A site built from strands, loops and a short stretch of helix poses a mixed chemical problem. Its aromatic and aliphatic side chains call for nonpolar cover, while its backbone groups and charged residues need polar partners to replace the water that binding removes. Here such a site belongs to a DUF192 domain-containing protein from Paracoccus, and the binder is a 68-residue minibinder. All structures are computed, and every verdict on binding comes from a predicted score for the interface, not from an experiment.

Target sequence: MPLRSVVAGAMLPLALSAGAAAAQDNCAPGHAILTTPTGAQSVFTVEIAADPAARAQGLMGRRQLLRSHGMLFVYETPQPAGFWMKNTLIPLDMLFFDQRGVLRHVHPQAQPHDLTIVPGAAPGDPDPDRLLVLELAGGEAARRGLVPGTTLRHPSVPRATAAAPCD

Starting binder: MSDLEKAMKKVLEIPNSRVLSKEHIEAIEEVLKKDPSVLVPPDDDKEAKEKFFKLFTEAMKKLKKKKQ

Predicted complex (target, then binder):
Amino acid sequence: MPLRSVVAGAMLPLALSAGAAAAQDNCAPGHAILTTPTGAQSVFTVEIAADPAARAQGLMGRRQLLRSHGMLFVYETPQPAGFWMKNTLIPLDMLFFDQRGVLRHVHPQAQPHDLTIVPGAAPGDPDPDRLLVLELAGGEAARRGLVPGTTLRHPSVPRATAAAPCD
Amino acid sequence: MSDLEKAMKKVLEIPNSRVLSKEHIEAIEEVLKKDPSVLVPPDDDKEAKEKFFKLFTEAMKKLKKKKQ
């Protein structure tokens, strides 16, 4: 009788620990977890560009980017985003997220060396500010069905506004 | 110096960066409003920069002639 009560009490702490550990494991800085509006998930291994110098460099000079890899650009505050393909040797998809980690705009197949501005928002968007930009190998957004409304789970998404919080 | 010329000079001074500031975006957009055919030269391509300046100079000559 007393041994059964102790086991039941131990089950409660183990359940809490398991849940907390799983949430932390799913939110490592090196992984971006994307969930589409239909519930499909994609996981990317990401490099983080979170300071001005790292964002300026981006993927310049890279000769390949694996299909499961990307670069997550993180701004200090939500702001208009503008990118181009300066000194960039491979085609890229650019995915623009707001401060909730919600995908608002996709620019597919940006071409090497193209200096046309890629804005983070479509013309007339009433909420044009972006906090994060994910760059993937060109064609990956389409292959994975990444469309506006897709949510990003990553530690860089502020917990107060996250649509898919880490914990 | 005309507003277009000022904007084109600002575009040439954009640093080597994947990311554009609001000021740089506005300068590029102002140039494109005036002449949508203008191509922004790569930072590391001296020949393309010279071509950009050459096209700019020719456009200013045409503008001055039409004002006569």

In the starting model, binder residues S17 to L20 form a loop that hydrogen-bonds to the backbone of target A56, G82 and W84. Binder I14, L20, I28 and V40 gather around target W84, and binder D43 forms a salt bridge with target K86. Each step mutates the working design, the best so far, and is judged against it.

The first step is V19L+I28V. Binder V19 rests against target R55, F73, Y75 and F83, while I28, in the second helix, touches target W84 and I117. The predicted effect is negative, and the variant cannot be placed reliably on the target. Leucine may crowd the aromatic cluster, or valine may fall short of W84, but the pair cannot be separated.

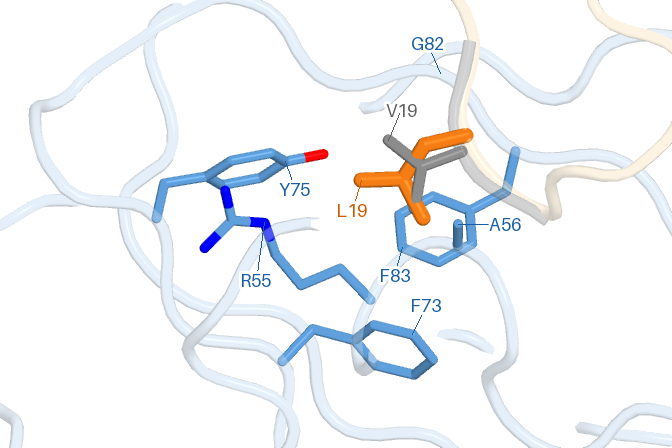
V19L beside target R55, F73, Y75 and F83, with the old side chain in gray, the new one in orange and target residues in blue. The close-ups each come from a single predicted structure, whose polar contacts are dashed; a bond that most other predictions lack is treated as absent in the text.

I28L+V40W changes two binder residues that lie against target W84, with I28 also reaching I117 and V40 reaching L115. The pair is predicted to weaken binding, and the binding geometry becomes uncertain. Both replacements are nonpolar, which suggests a problem of shape: either the shifted branch of leucine or the bulk of tryptophan could be responsible.

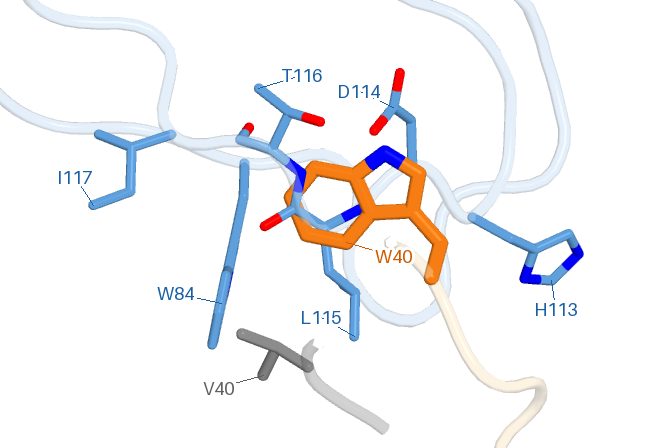
V40W near target W84, L115 and I117, with the variant superimposed on the earlier pose.

R18V replaces a richly connected residue. Binder R18 pairs its backbone with target A56 and W84, lies against A56 and M60, hydrogen-bonds to T88 and the W84 backbone, and forms a salt bridge with E135. The mutation is predicted to destabilize the complex. No dependable pose emerges, but valine has neither the reach nor the charge to maintain the side-chain network, which is the likely cause.

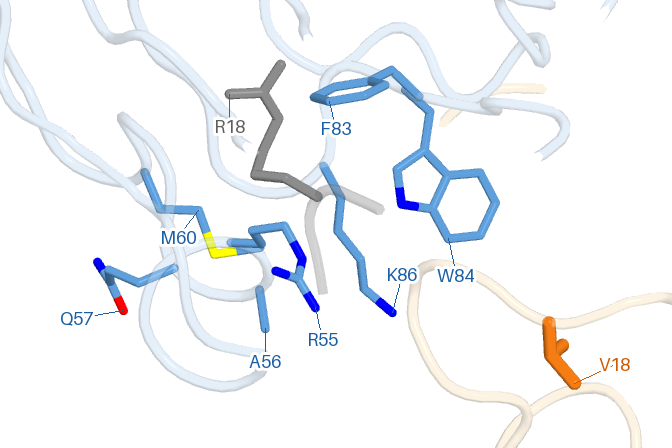
R18V near target A56, M60 and W84, with the variant superimposed on the earlier pose.

D44A removes a carboxylate from a binder loop residue that only grazes target N87. The variant is inferior by the score, and its placement is unresolved. So faint a contact does not explain the loss, although the aspartate might help to shape its own loop.

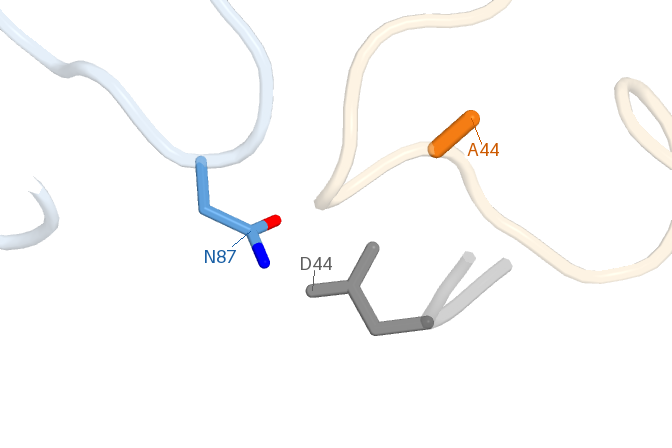
D44A near target N87, with the variant superimposed on the earlier pose.

In N16R+V40A, the asparagine being replaced touches target M60 and hydrogen-bonds to N87, while the valine contacts W84 and L115. Together the mutations are predicted to weaken binding, and the model settles on no trustworthy arrangement. Arginine brings a positive charge near target K86 and alanine offers less nonpolar surface, so either could contribute.

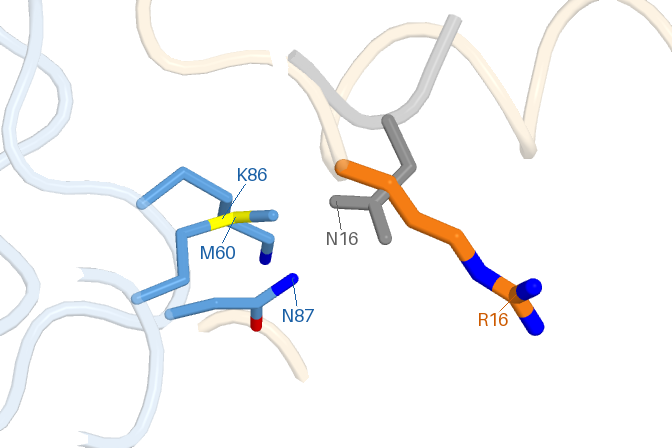
N16R among target M60, K86 and N87.

N16H alters the same asparagine alone, again at its contacts with target M60 and N87. The predicted effect is negative, with the pose left in doubt. Both replacements tried here are larger than asparagine, so this position may have little room, though no reliable structure confirms that.

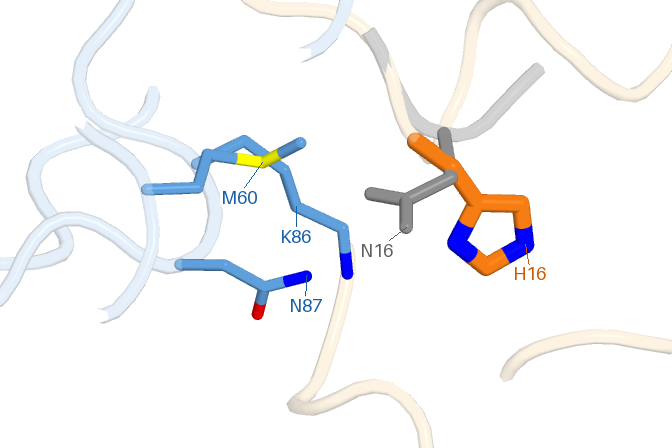
N16H among target M60, K86 and N87.

P15Y+L39F introduces two aromatic rings. Binder P15, in the first helix, just brushes target K86, and L39, in a loop, has no consistent target contact. The pair is predicted to stabilize the complex and becomes the working design. Y15 lies against target W84 and K86 and hydrogen-bonds to K86, while F39 still lacks a steady partner. Elsewhere, binder K22 meets target P80, N16 loses its hydrogen bond to N87, and L20 stops packing against G82. Tyrosine plausibly suits this spot because it combines a flat nonpolar face with hydrogen bonding, but its share of the gain is not isolated.

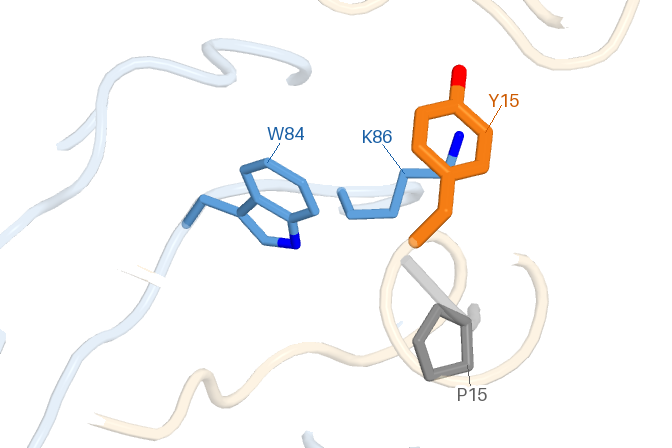
P15Y beside target W84 and K86.

R18Q+L20N puts amides into the binder's S17 to L20 loop. R18 holds its network with target A56, M60, W84, T88 and E135, while L20 pairs its backbone with G82 and covers W84 and I117. The predicted effect is strongly negative, and no credible pose is found. Glutamine cannot form the salt bridge, and asparagine sets a polar group against a nonpolar patch. Both probably carry a cost, in unknown proportions.

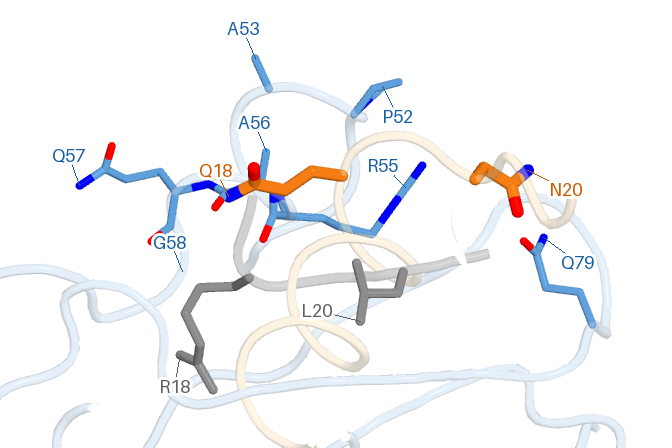
R18Q+L20N with target R55, A56 and Q57, the variant superimposed on the earlier pose.

K22A shortens a lysine in the binder's second helix that leans on target P80. This mutation is predicted to strengthen binding greatly, and it is carried forward. A22 keeps the P80 contact, binder Y15 gains a backbone hydrogen bond with target K86, and binder L32 reaches target L115. A methyl group may cover the proline without the cost of confining a flexible, charged chain. Alanine also favors helices, and the distant gains suggest that the binder seats itself a little differently.

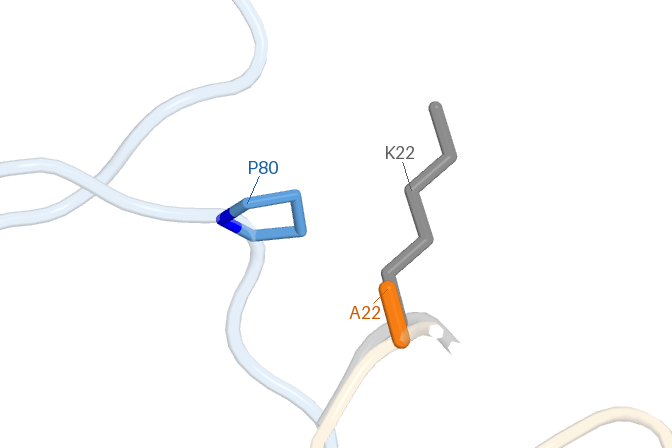
K22A next to target P80.

E29R reverses a charge in the same helix, where the glutamate makes only glancing contact with target I117. By the score the variant is inferior. R29 finds no lasting partner on the target, and the contacts offer little explanation. Altered electrostatics within the lysine-rich binder are one possibility.

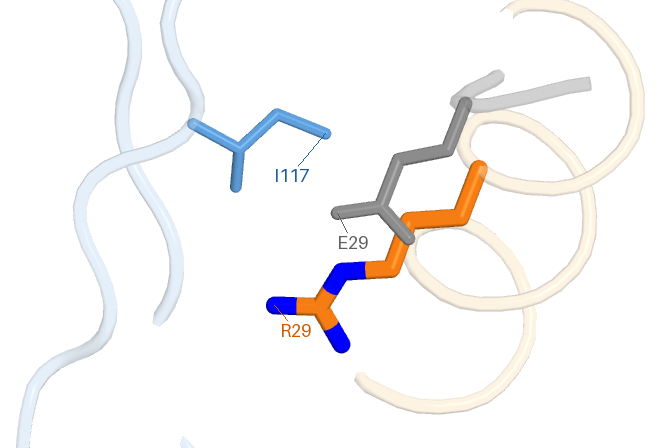
E29R near target I117.

L20I exchanges isomers at the binder residue that bonds to the backbone of target G82 and rests on W84 and I117. The predicted effect is about neutral, and the working design keeps leucine. I20 makes the same contacts, so in this setting either branched hydrocarbon seems able to cover the patch.

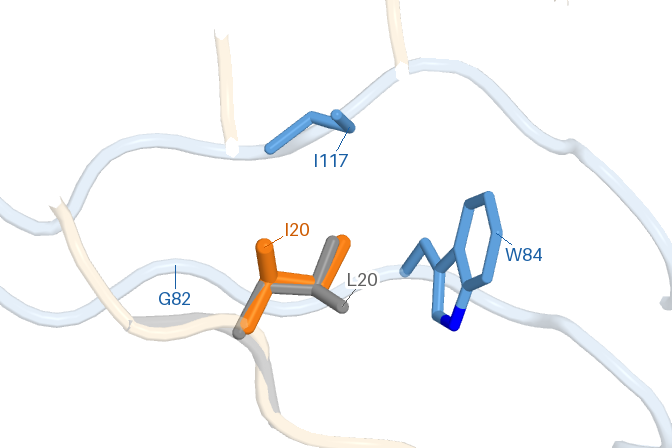
L20I beside target G82, W84 and I117.

F39W enlarges a binder ring that, in the current working design, has come to lie against target W84, K86 and L115. The mutation is predicted to destabilize the complex severely. W39 touches W84 and I117 instead. Binder V40 picks up target L115, but I28 loses W84, L32 loses L115, and the backbone hydrogen bond between Y15 and K86 disappears. The larger ring appears to fit only by displacing its neighbors.

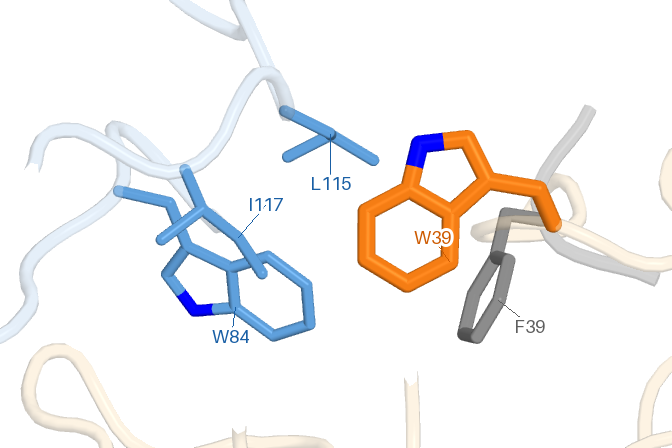
F39W near target W84, L115 and I117, with the old binder superimposed on the new pose.

F39I+P41S replaces that same phenylalanine, with its contacts to target W84, K86 and L115, along with a loop proline that has no steady target partner. Binding is predicted to weaken. I39 retains only L115, S41 engages nothing consistently, and the Y15 backbone bond to K86 and the L32 contact with L115 are lost. Together with the tryptophan result, this suggests that phenylalanine is well sized for the space, although the serine may share the blame.

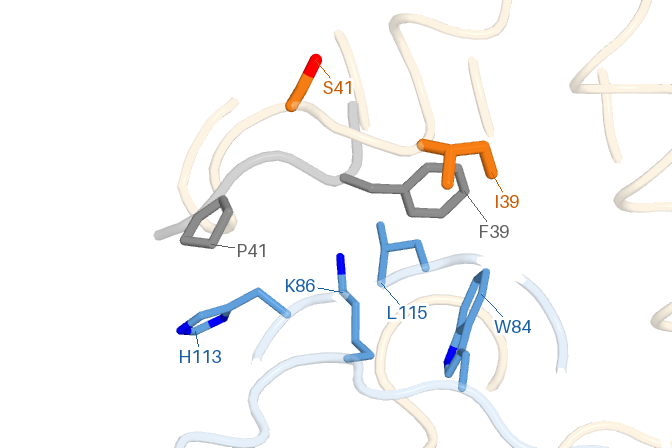
F39I+P41S near target W84, K86 and L115.

P41N changes only the proline, which makes no regular contact with the target. The score is essentially unchanged, and the mutation is not retained. N41 skims target N87 and H113. The proline ring therefore seems dispensable, which points tentatively to position 39 as the source of the preceding loss.

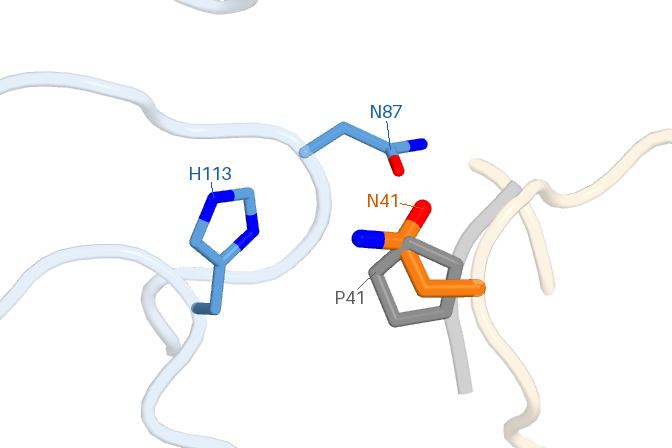
P41N near target N87 and H113.

V19F+L20T acts on adjacent binder residues: V19 now sits against target R55, F73 and F83, and L20 covers W84 and I117 while bonding to the G82 backbone. The variant is far inferior by the score and has no well-defined position on the target. Phenylalanine may overfill the space that valine occupies, and threonine is smaller and more polar than leucine. Either could disturb the backbone pairing of this loop.

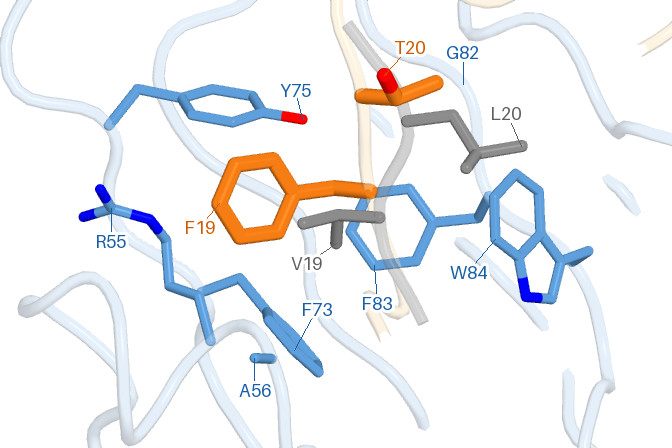
V19F+L20T among target R55, F73, F83 and W84.

V11A+V40I changes one valine in the binder's first helix and another in a loop, neither of which steadily touches the target in the working design. The predicted effect is positive, and both mutations are kept. A11 makes no steady contact, whereas I40 reaches target W84 and L115. Binder Y15 exchanges its backbone hydrogen bond with K86 for a side-chain one, L32 leaves L115, and F39 leaves W84. Isoleucine may supply the reach that alanine lacks without the bulk of tryptophan, but every mutation at position 40 comes with a companion, and V11A could matter too.

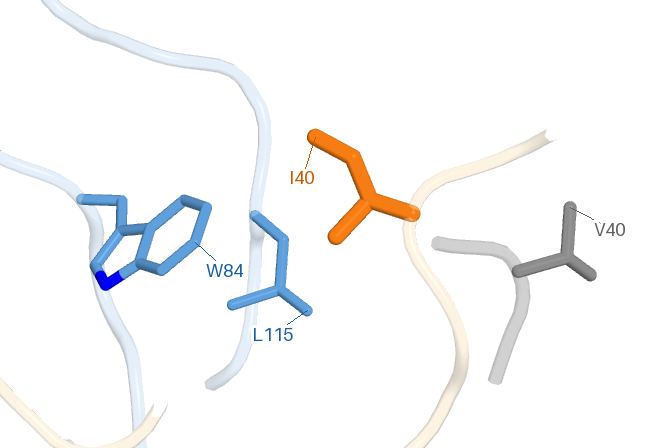
V40I beside target W84 and L115, with the old binder superimposed on the new pose.

L20I is now tried in this new background, where leucine still contacts target W84 and I117 and bonds to the G82 backbone. This time it is predicted to weaken binding. I20 preserves the local contacts, but binder I40 loses target W84 and L115. The earlier arrangement returns, with F39 on W84, L32 on L115 and Y15 bonding to K86 through backbone. The residues around W84 appear to be coupled, so a swap tolerated alongside V11 and V40 may undo the packing available with A11 and I40.

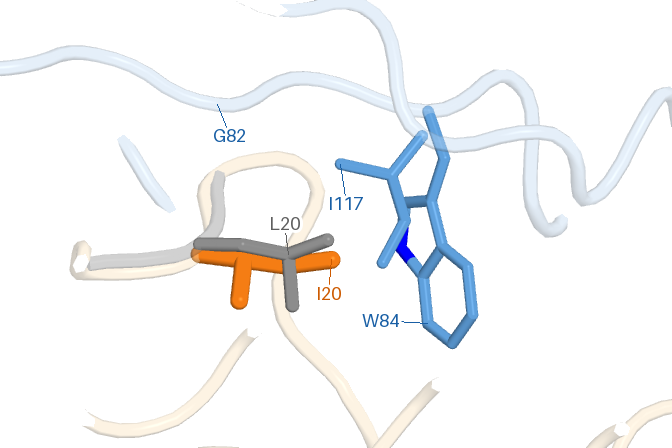
L20I with target G82, W84 and I117.

The best design overall carries V11A+P15Y+K22A+L39F+V40I. It is far superior to the starting binder by the score, and its interface is modelled with confidence.

Final binder: MSDLEKAMKKALEIYNSRVLSAEHIEAIEEVLKKDPSVFIPPDDDKEAKEKFFKLFTEAMKKLKKKKQ

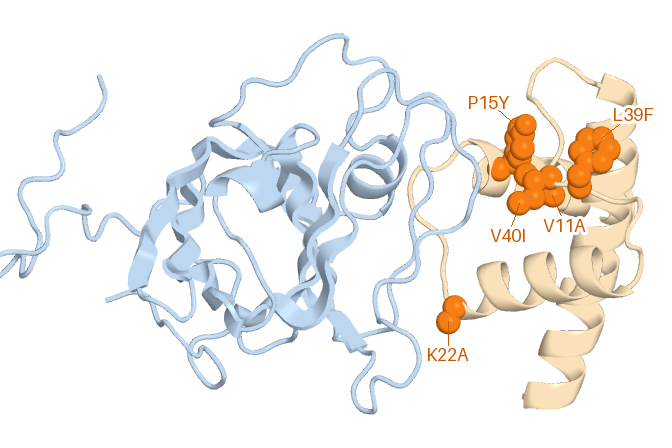
The final complex, with the target in pale blue, the binder in pale orange and the side chains that differ from the start as orange spheres.

For this target, the predictions favor a binder loop that pairs with the backbone of A56, G82 and W84. Within it, position 18 calls for arginine, which reaches target T88 and E135. Position 19 appears to suit a compact valine against R55, F73 and F83, and position 20 a leucine over W84 and I117.

Around that loop, the favored design encloses target W84, L115 and I117 in closely fitted nonpolar side chains, with isoleucine at binder positions 25, 28 and 40 and phenylalanine at 39. Tyrosine at 15 spans target W84 and K86, and aspartate at 43 complements the charge of K86. Alanine at 22, against target P80, gives the clearest predicted gain from a single mutation.

The predictions disfavor removing R18, placing tryptophan at 39, enlarging N16, and replacing D44 with alanine or E29 with arginine, even though those two acids hardly meet the target. Paired mutations also caution against larger residues at 19 and polar ones at 20. Around target W84, shape appears to matter more than added bulk, and even a conservative swap needs to be judged in the company of its neighbors.